Researcher: Which surface of the target does this nanobody cover?

Modeller: A mostly helical, arginine-rich patch of the FAD assembly factor SdhE from Alphaproteobacteria. Every structure and outcome here is a computed prediction, and none comes from an experiment.

Researcher: The target sequence is: MALSKVAGEDISTRRRRLRYRAWHRGMREMDLILGPYVDEHIGTMEEPALDRLEVLMDELDADLLAWILGQEPAPADLDPQLIADLAAHCRERHRT

The starting nanobody is: EVQLVESGGGLVQPGGSLTLSCAASGFTISNFIVAWYRQAPGKKRELVAGIDDDGYTNYMDSVKGRFTISRDNAKNSVYLQMNSLRAEDTAVYYCAAMDLSSDSLSPDYDYWGQGTLVTVSS

Numbering runs sequentially along each chain, without an antibody scheme. How do the two meet?

Modeller: The binder's CDR2 faces target R17, Y20 and R21, and its CDR1 residue I33 rests on that tyrosine. The CDR3 backbone hydrogen-bonds to target T13, R16 and R19.

Researcher: Each trial edits the running best, initially this nanobody. Does D99E/L105D outperform it at binding?

Modeller: No, it is predicted to underperform. In CDR3, D99 and L105 make backbone hydrogen bonds to target R16 and R19 respectively, and L105 lies against target I42. A carboxylate may suit that hydrophobic neighbour poorly, but the variant cannot be placed reliably, and neither edit is isolated.

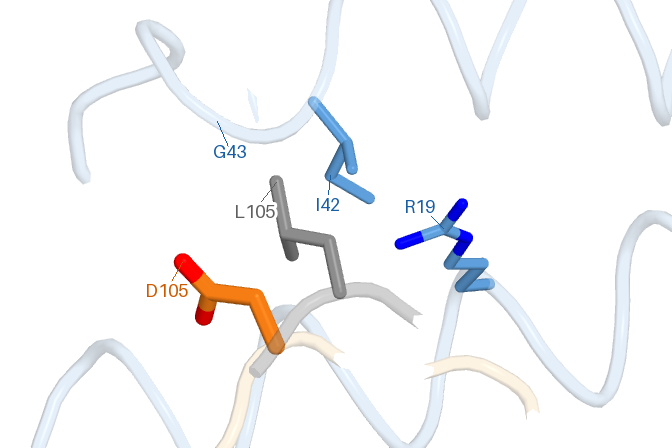
L105D beside target R19, I42 and G43, with the old side chain gray, the new one orange and target residues blue. Only one of the repeated predictions is pictured each time, with dashes for its possible hydrogen bonds; the text counts only contacts that most of the models share.

Researcher: Could you check whether D53L/N58S gives the target a stronger partner?

Modeller: The prediction is a weaker one. In CDR2, D53 forms a salt bridge with target R17, and N58 hydrogen-bonds to target Y20. Leucine has no charge and serine has less reach, so either could contribute, though the new contacts are uncertain.

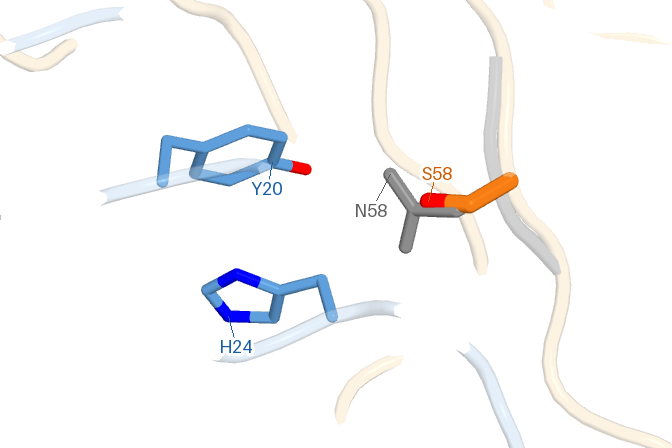
N58S near target Y20 and H24, with the variant laid onto the earlier design's pose.

Researcher: How does Y56W look for binding?

Modeller: Promising: predicted binding improves, and the edit is kept. This CDR2 tyrosine rests against target R21, whereas tryptophan spans target Y20, R21 and H24. The larger ring probably helps by covering the aromatic neighbours while keeping the arginine contact.

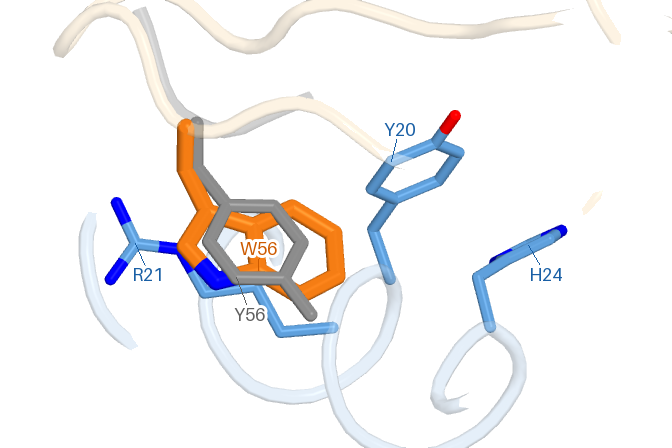
Y56W with target Y20, R21 and H24.

Researcher: Does L100Y outperform the new running best?

Modeller: No, its computed binding is far worse. In CDR3, L100 nestles against target R16 and R17 while its backbone hydrogen-bonds to target T13. A rigid, bulky ring may not fit there, although the variant has no dependable placement to confirm it.

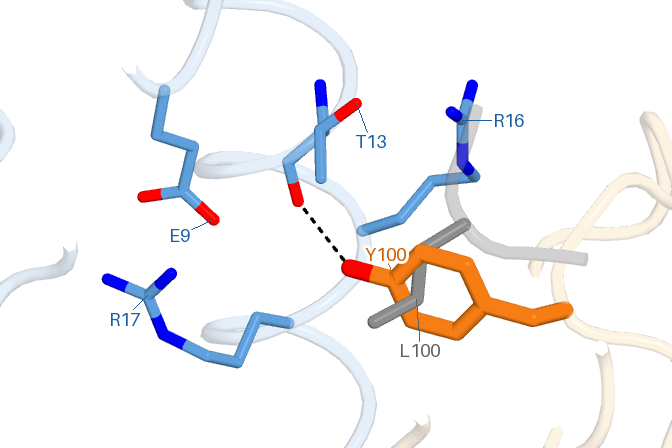
L100Y with target E9, T13, R16 and R17.

Researcher: Would L100D make a stronger partner?

Modeller: No, a much weaker one is predicted, with its position on the target unresolved. An acid beside target R16 and R17 sounds attractive, but arginine also has a hydrocarbon stem. Leucine may be covering those stems in a way that short, charged aspartate cannot.

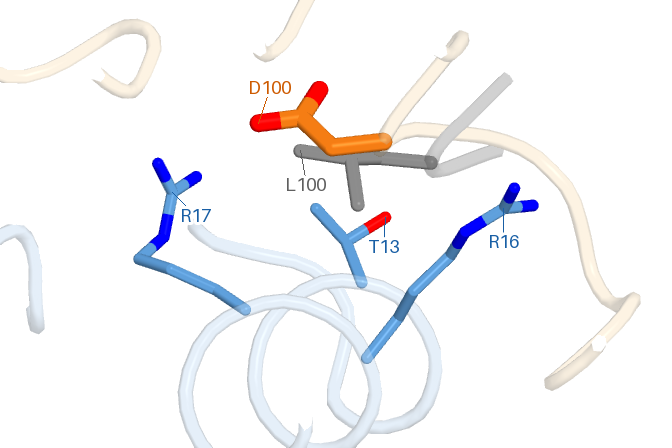
L100D with target T13, R16 and R17.

Researcher: How does L100S/S101T look?

Modeller: Poor; modelled binding deteriorates. Serine keeps the backbone bond to target T13 but loses leucine's packing on target R16 and R17. Binder S101 grazes target T13, and threonine grazes target S12 too. Binder D52 and D54 gain contacts with target Y20 and R17 respectively, without making up the difference. The lost leucine is a plausible cause, though the edits come together.

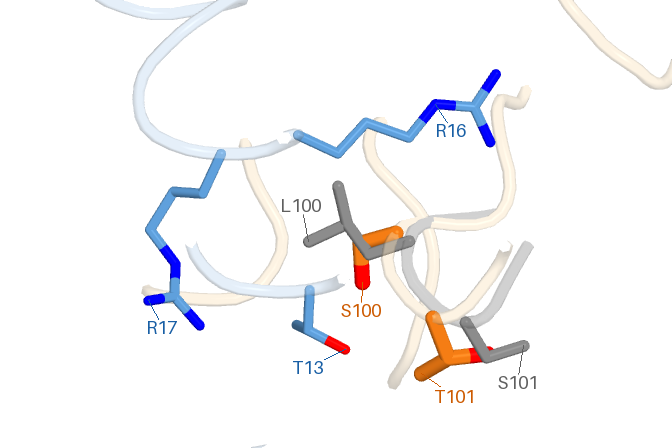
L100S/S101T with target T13, R16 and R17.

Researcher: Does L100H outperform the running best?

Modeller: No, it is expected to underperform badly, and no trustworthy bound structure emerges. Histidine puts a polar ring where leucine meets target R16 and R17. Taken with tyrosine, aspartate and serine, this suggests a preference for leucine's shape and nonpolar surface.

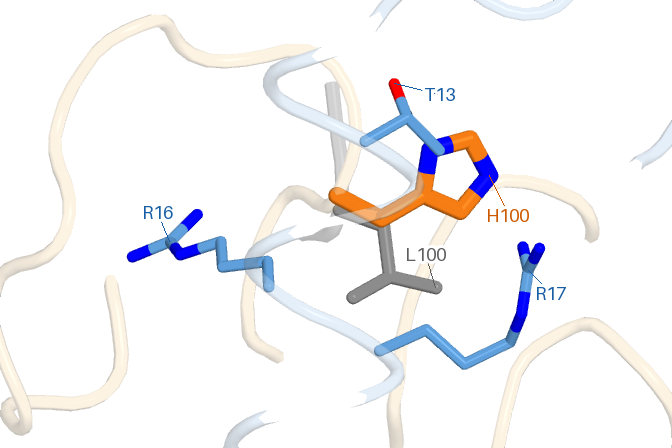
L100H with target T13, R16 and R17.

Researcher: Could you check whether P107L gives a stronger partner?

Modeller: It is predicted to give an equivalent one, so proline stays. In CDR3, P107 contacts target R19, and leucine extends to target Y20 and W23 as well. Binder S102 gains a hydrogen bond to target R16, but binder N58 and L105 lose their packing on target Y20 and I42 respectively. The gains and losses may cancel.

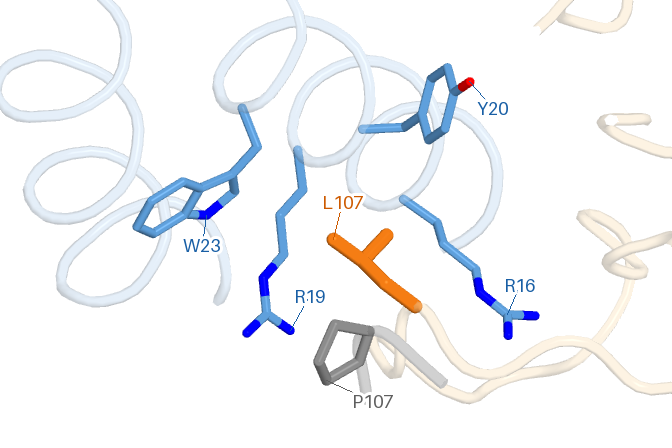
P107L with target R16, R19, Y20 and W23.

Researcher: How does I33V/D53F look for binding?

Modeller: Very poor; predicted binding falls sharply. Valine shortens the side chain resting on target Y20, while phenylalanine removes the salt bridge to target R17, along with a possible repulsion from target E9. Without a reliable structure or separate edits, the loss cannot be apportioned.

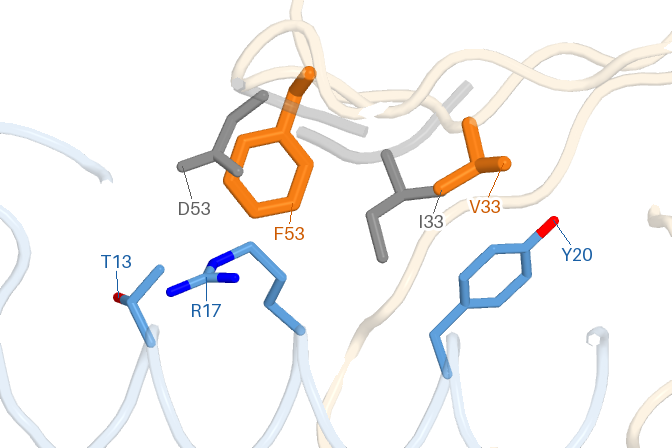
I33V/D53F with target T13, R17 and Y20.

Researcher: Does D54E/N58H outperform the running best?

Modeller: Yes, it outperforms in the prediction, and both edits join Y56W. In CDR2, D54 has a salt bridge to target R21. The longer glutamate bridges to target K5, R17 and R21 and lies against R17, though it also nears the like charge of target E9. H58 retains asparagine's hydrogen bond to target Y20 and its packing on target Y20 and H24. The extra reach is a tempting explanation, but the gain belongs to the pair.

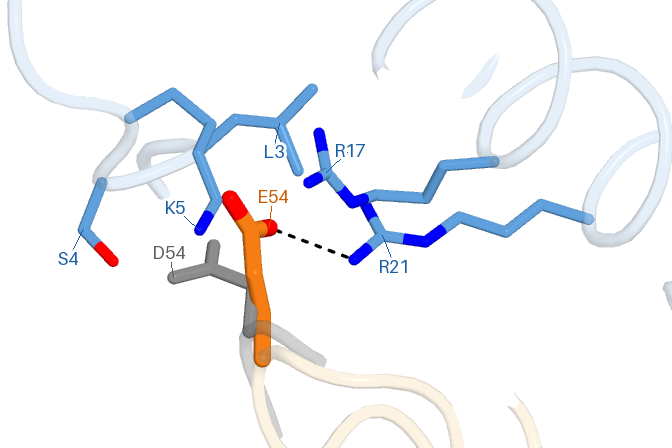
D54E with target K5, R17 and R21.

Researcher: Would I33F give the target a stronger partner?

Modeller: No, a far weaker one is predicted. Binder I33 already sits against target Y20, so phenylalanine could crowd that ring. That remains an inference, because the variant's docking is uncertain.

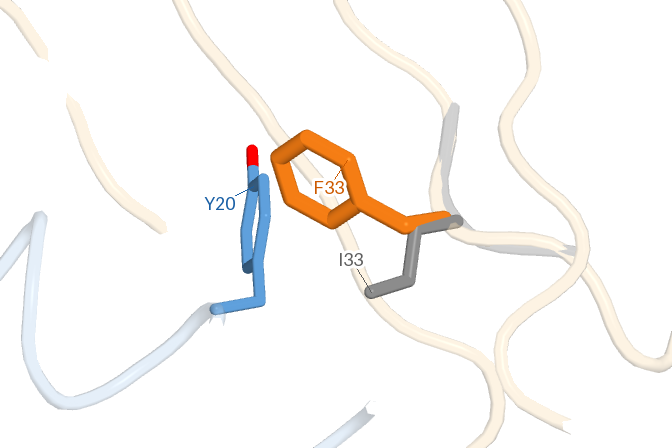
I33F near target Y20, with the variant laid onto the earlier design's pose.

Researcher: How does S101T look alone?

Modeller: Unremarkable, with computed binding about unchanged, and it is not kept. Serine and threonine both merely brush target T13. This points to L100S as the likelier cause of the earlier paired loss, although the background has since changed.

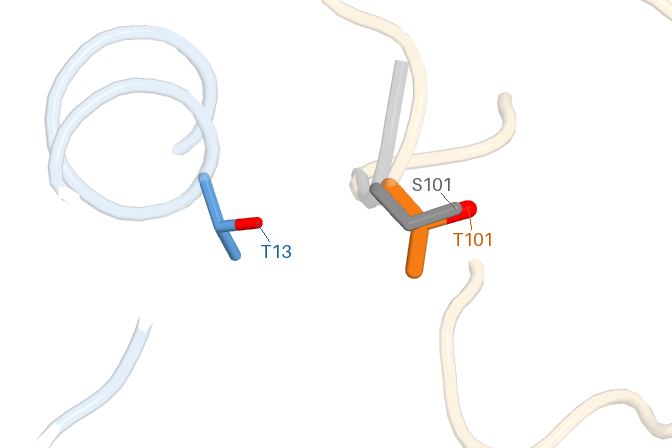
S101T beside target T13.

Researcher: Does P107E outperform the running best?

Modeller: No, they are predicted to perform alike, so proline remains. P107 now only skims target R19, whereas glutamate lies against it and forms a salt bridge. It also approaches target D39, whose negative charge may offset the attraction.

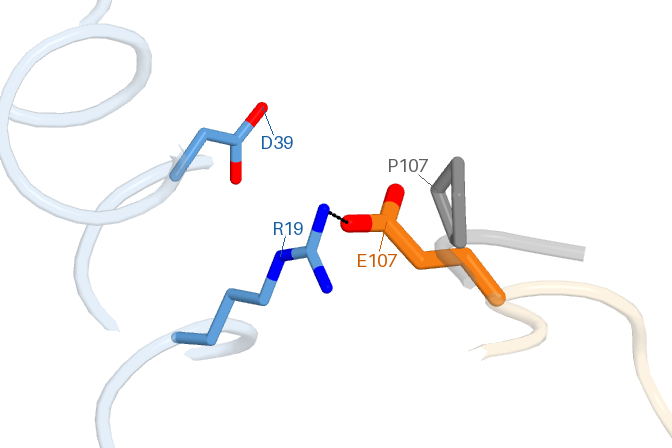
P107E with target R19 and D39.

Researcher: Could you check whether Y109F makes a stronger partner?

Modeller: It makes an equivalent one in the model and is left out. This CDR3 tyrosine has only glancing contact with target Y20, while phenylalanine settles against it. The closer contact brings no evident gain, and the contacts do not say why.

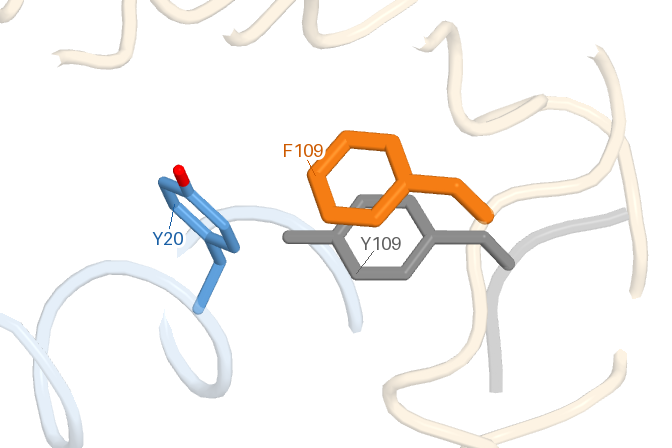
Y109F beside target Y20.

Researcher: How does H58Y/S106Y look?

Modeller: Very poor; expected binding deteriorates greatly. At binder position 58, tyrosine keeps the contact with target H24 but loses both the hydrogen bond and the packing with target Y20. In CDR3, Y106 loses serine's backbone bond to target R16 and only brushes target R16 and R19. Either bulky replacement could be disturbing a close fit.

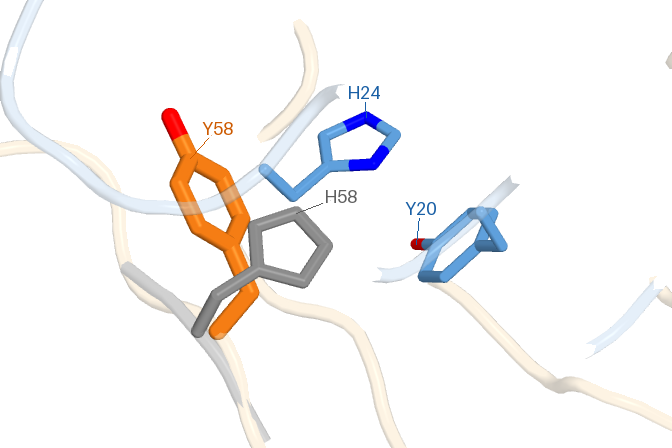
H58Y with target Y20 and H24.

Researcher: Does E54T/S106E outperform the running best?

Modeller: No, their predicted binding is alike, and neither edit is adopted. Binder T54 gives up glutamate's salt bridges, yet still lies on target R17, hydrogen-bonds to target R21 and removes the like charge near target E9. E106 loses the backbone bond to target R16, while binder S102 gains a hydrogen bond to that arginine. Binder L100 also loses its packing on target R17. These exchanges may roughly balance.

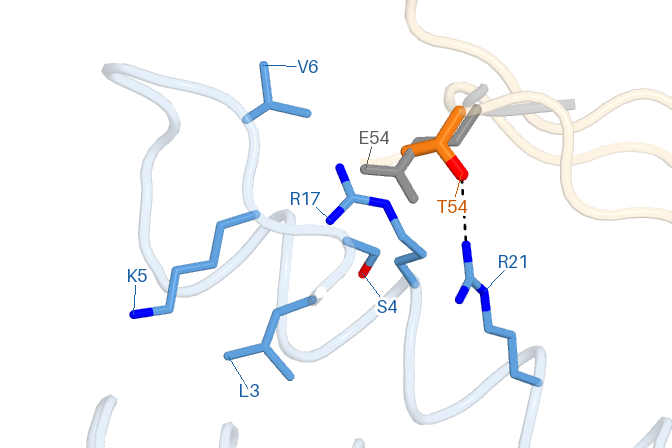
E54T with target K5, R17 and R21.

Researcher: Would I33V/P107L give the target a stronger partner?

Modeller: Yes, a stronger partner is predicted, and it becomes the running best. V33 keeps the contact with target Y20, and L107 rests on target R16 and R19, where proline only skims R19. Binder M98 shifts from target R16 to Y20, perhaps using room left by the smaller valine. P107L alone is neutral on an earlier background, so the edits may cooperate, but neither can take sole credit. Valine's acceptance here also makes D53F the likelier problem in I33V/D53F.

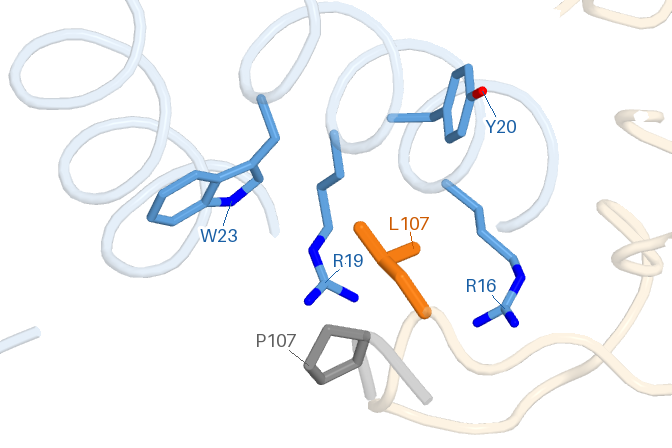
P107L with target R16, R19, Y20 and W23.

Researcher: How does E54N look for binding?

Modeller: Unremarkable, with modelled binding much the same, so glutamate stays. Binder E54 now bridges to target R17 and R21 but sits near the target's own E54. Asparagine gives up both the bridges and that like-charge pairing, stays against target R17 and hydrogen-bonds to the backbone of target S4. As with threonine, neutral polar contacts seem able to stand in for charged ones.

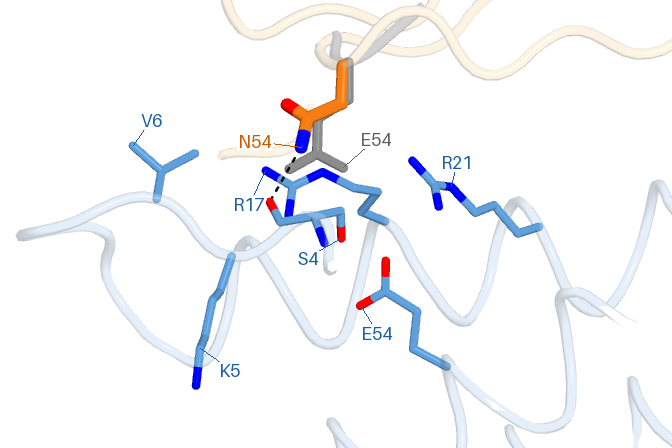
Binder edit E54N with target S4, R17, R21 and E54.

Researcher: Does D52P/L100V outperform the running best?

Modeller: No, it is predicted to underperform by a wide margin, with no credible bound arrangement. In CDR2, D52 lies against target R17 and forms a salt bridge with target R21. Proline removes that charge and constrains the backbone, while valine shortens binder L100's reach toward target R16 and R17. Either edit, or both, could be responsible.

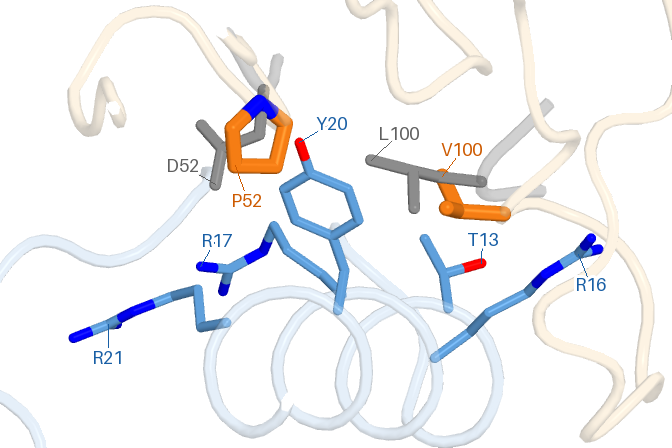
D52P/L100V with target T13, R16, R17, Y20 and R21.

Researcher: Which design is best overall?

Modeller: The one carrying I33V/D54E/Y56W/N58H/P107L. It is predicted to bind far better than the start, with a confidently modelled interface.

Its sequence is: EVQLVESGGGLVQPGGSLTLSCAASGFTISNFVVAWYRQAPGKKRELVAGIDDEGWTHYMDSVKGRFTISRDNAKNSVYLQMNSLRAEDTAVYYCAAMDLSSDSLSLDYDYWGQGTLVTVSS

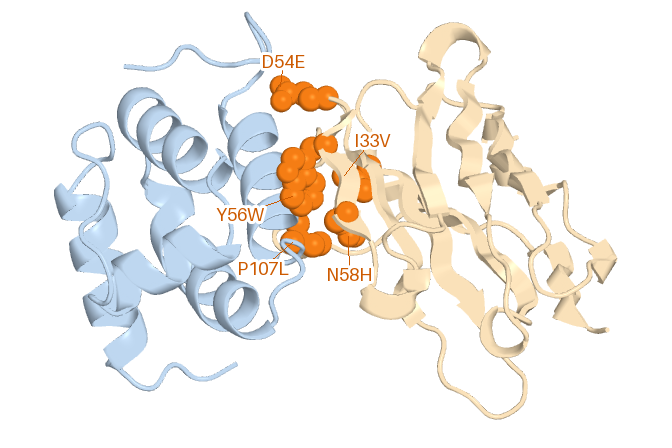
The whole final complex, with the target pale blue, the binder pale orange and side chains that differ from the start as orange spheres.

Researcher: What does this target want from a binder?

Modeller: The predictions favor acidic and polar CDR2 residues facing target R17 and R21. Binder D52 and D53 supply salt bridges, while position 54 accepts glutamate or neutral asparagine. Around target Y20 and H24, they favor a broad tryptophan at binder position 56 and a compact hydrogen-bonding residue such as histidine at 58. A small hydrophobic valine at 33 does well alongside leucine at 107. In CDR3, they favor leucine at 100 against target R16 and R17, with the loop's backbone hydrogen-bonded to target T13, R16 and R19.

They disfavor phenylalanine at binder position 33 and tyrosine, histidine or aspartate at 100. Paired edits also caution against removing the acids at 52 and 53, and against D99E/L105D or H58Y/S106Y. Even on this arginine-rich surface, an added acid does not reliably improve predicted binding, and how well the side chain fits appears to matter as much as its charge.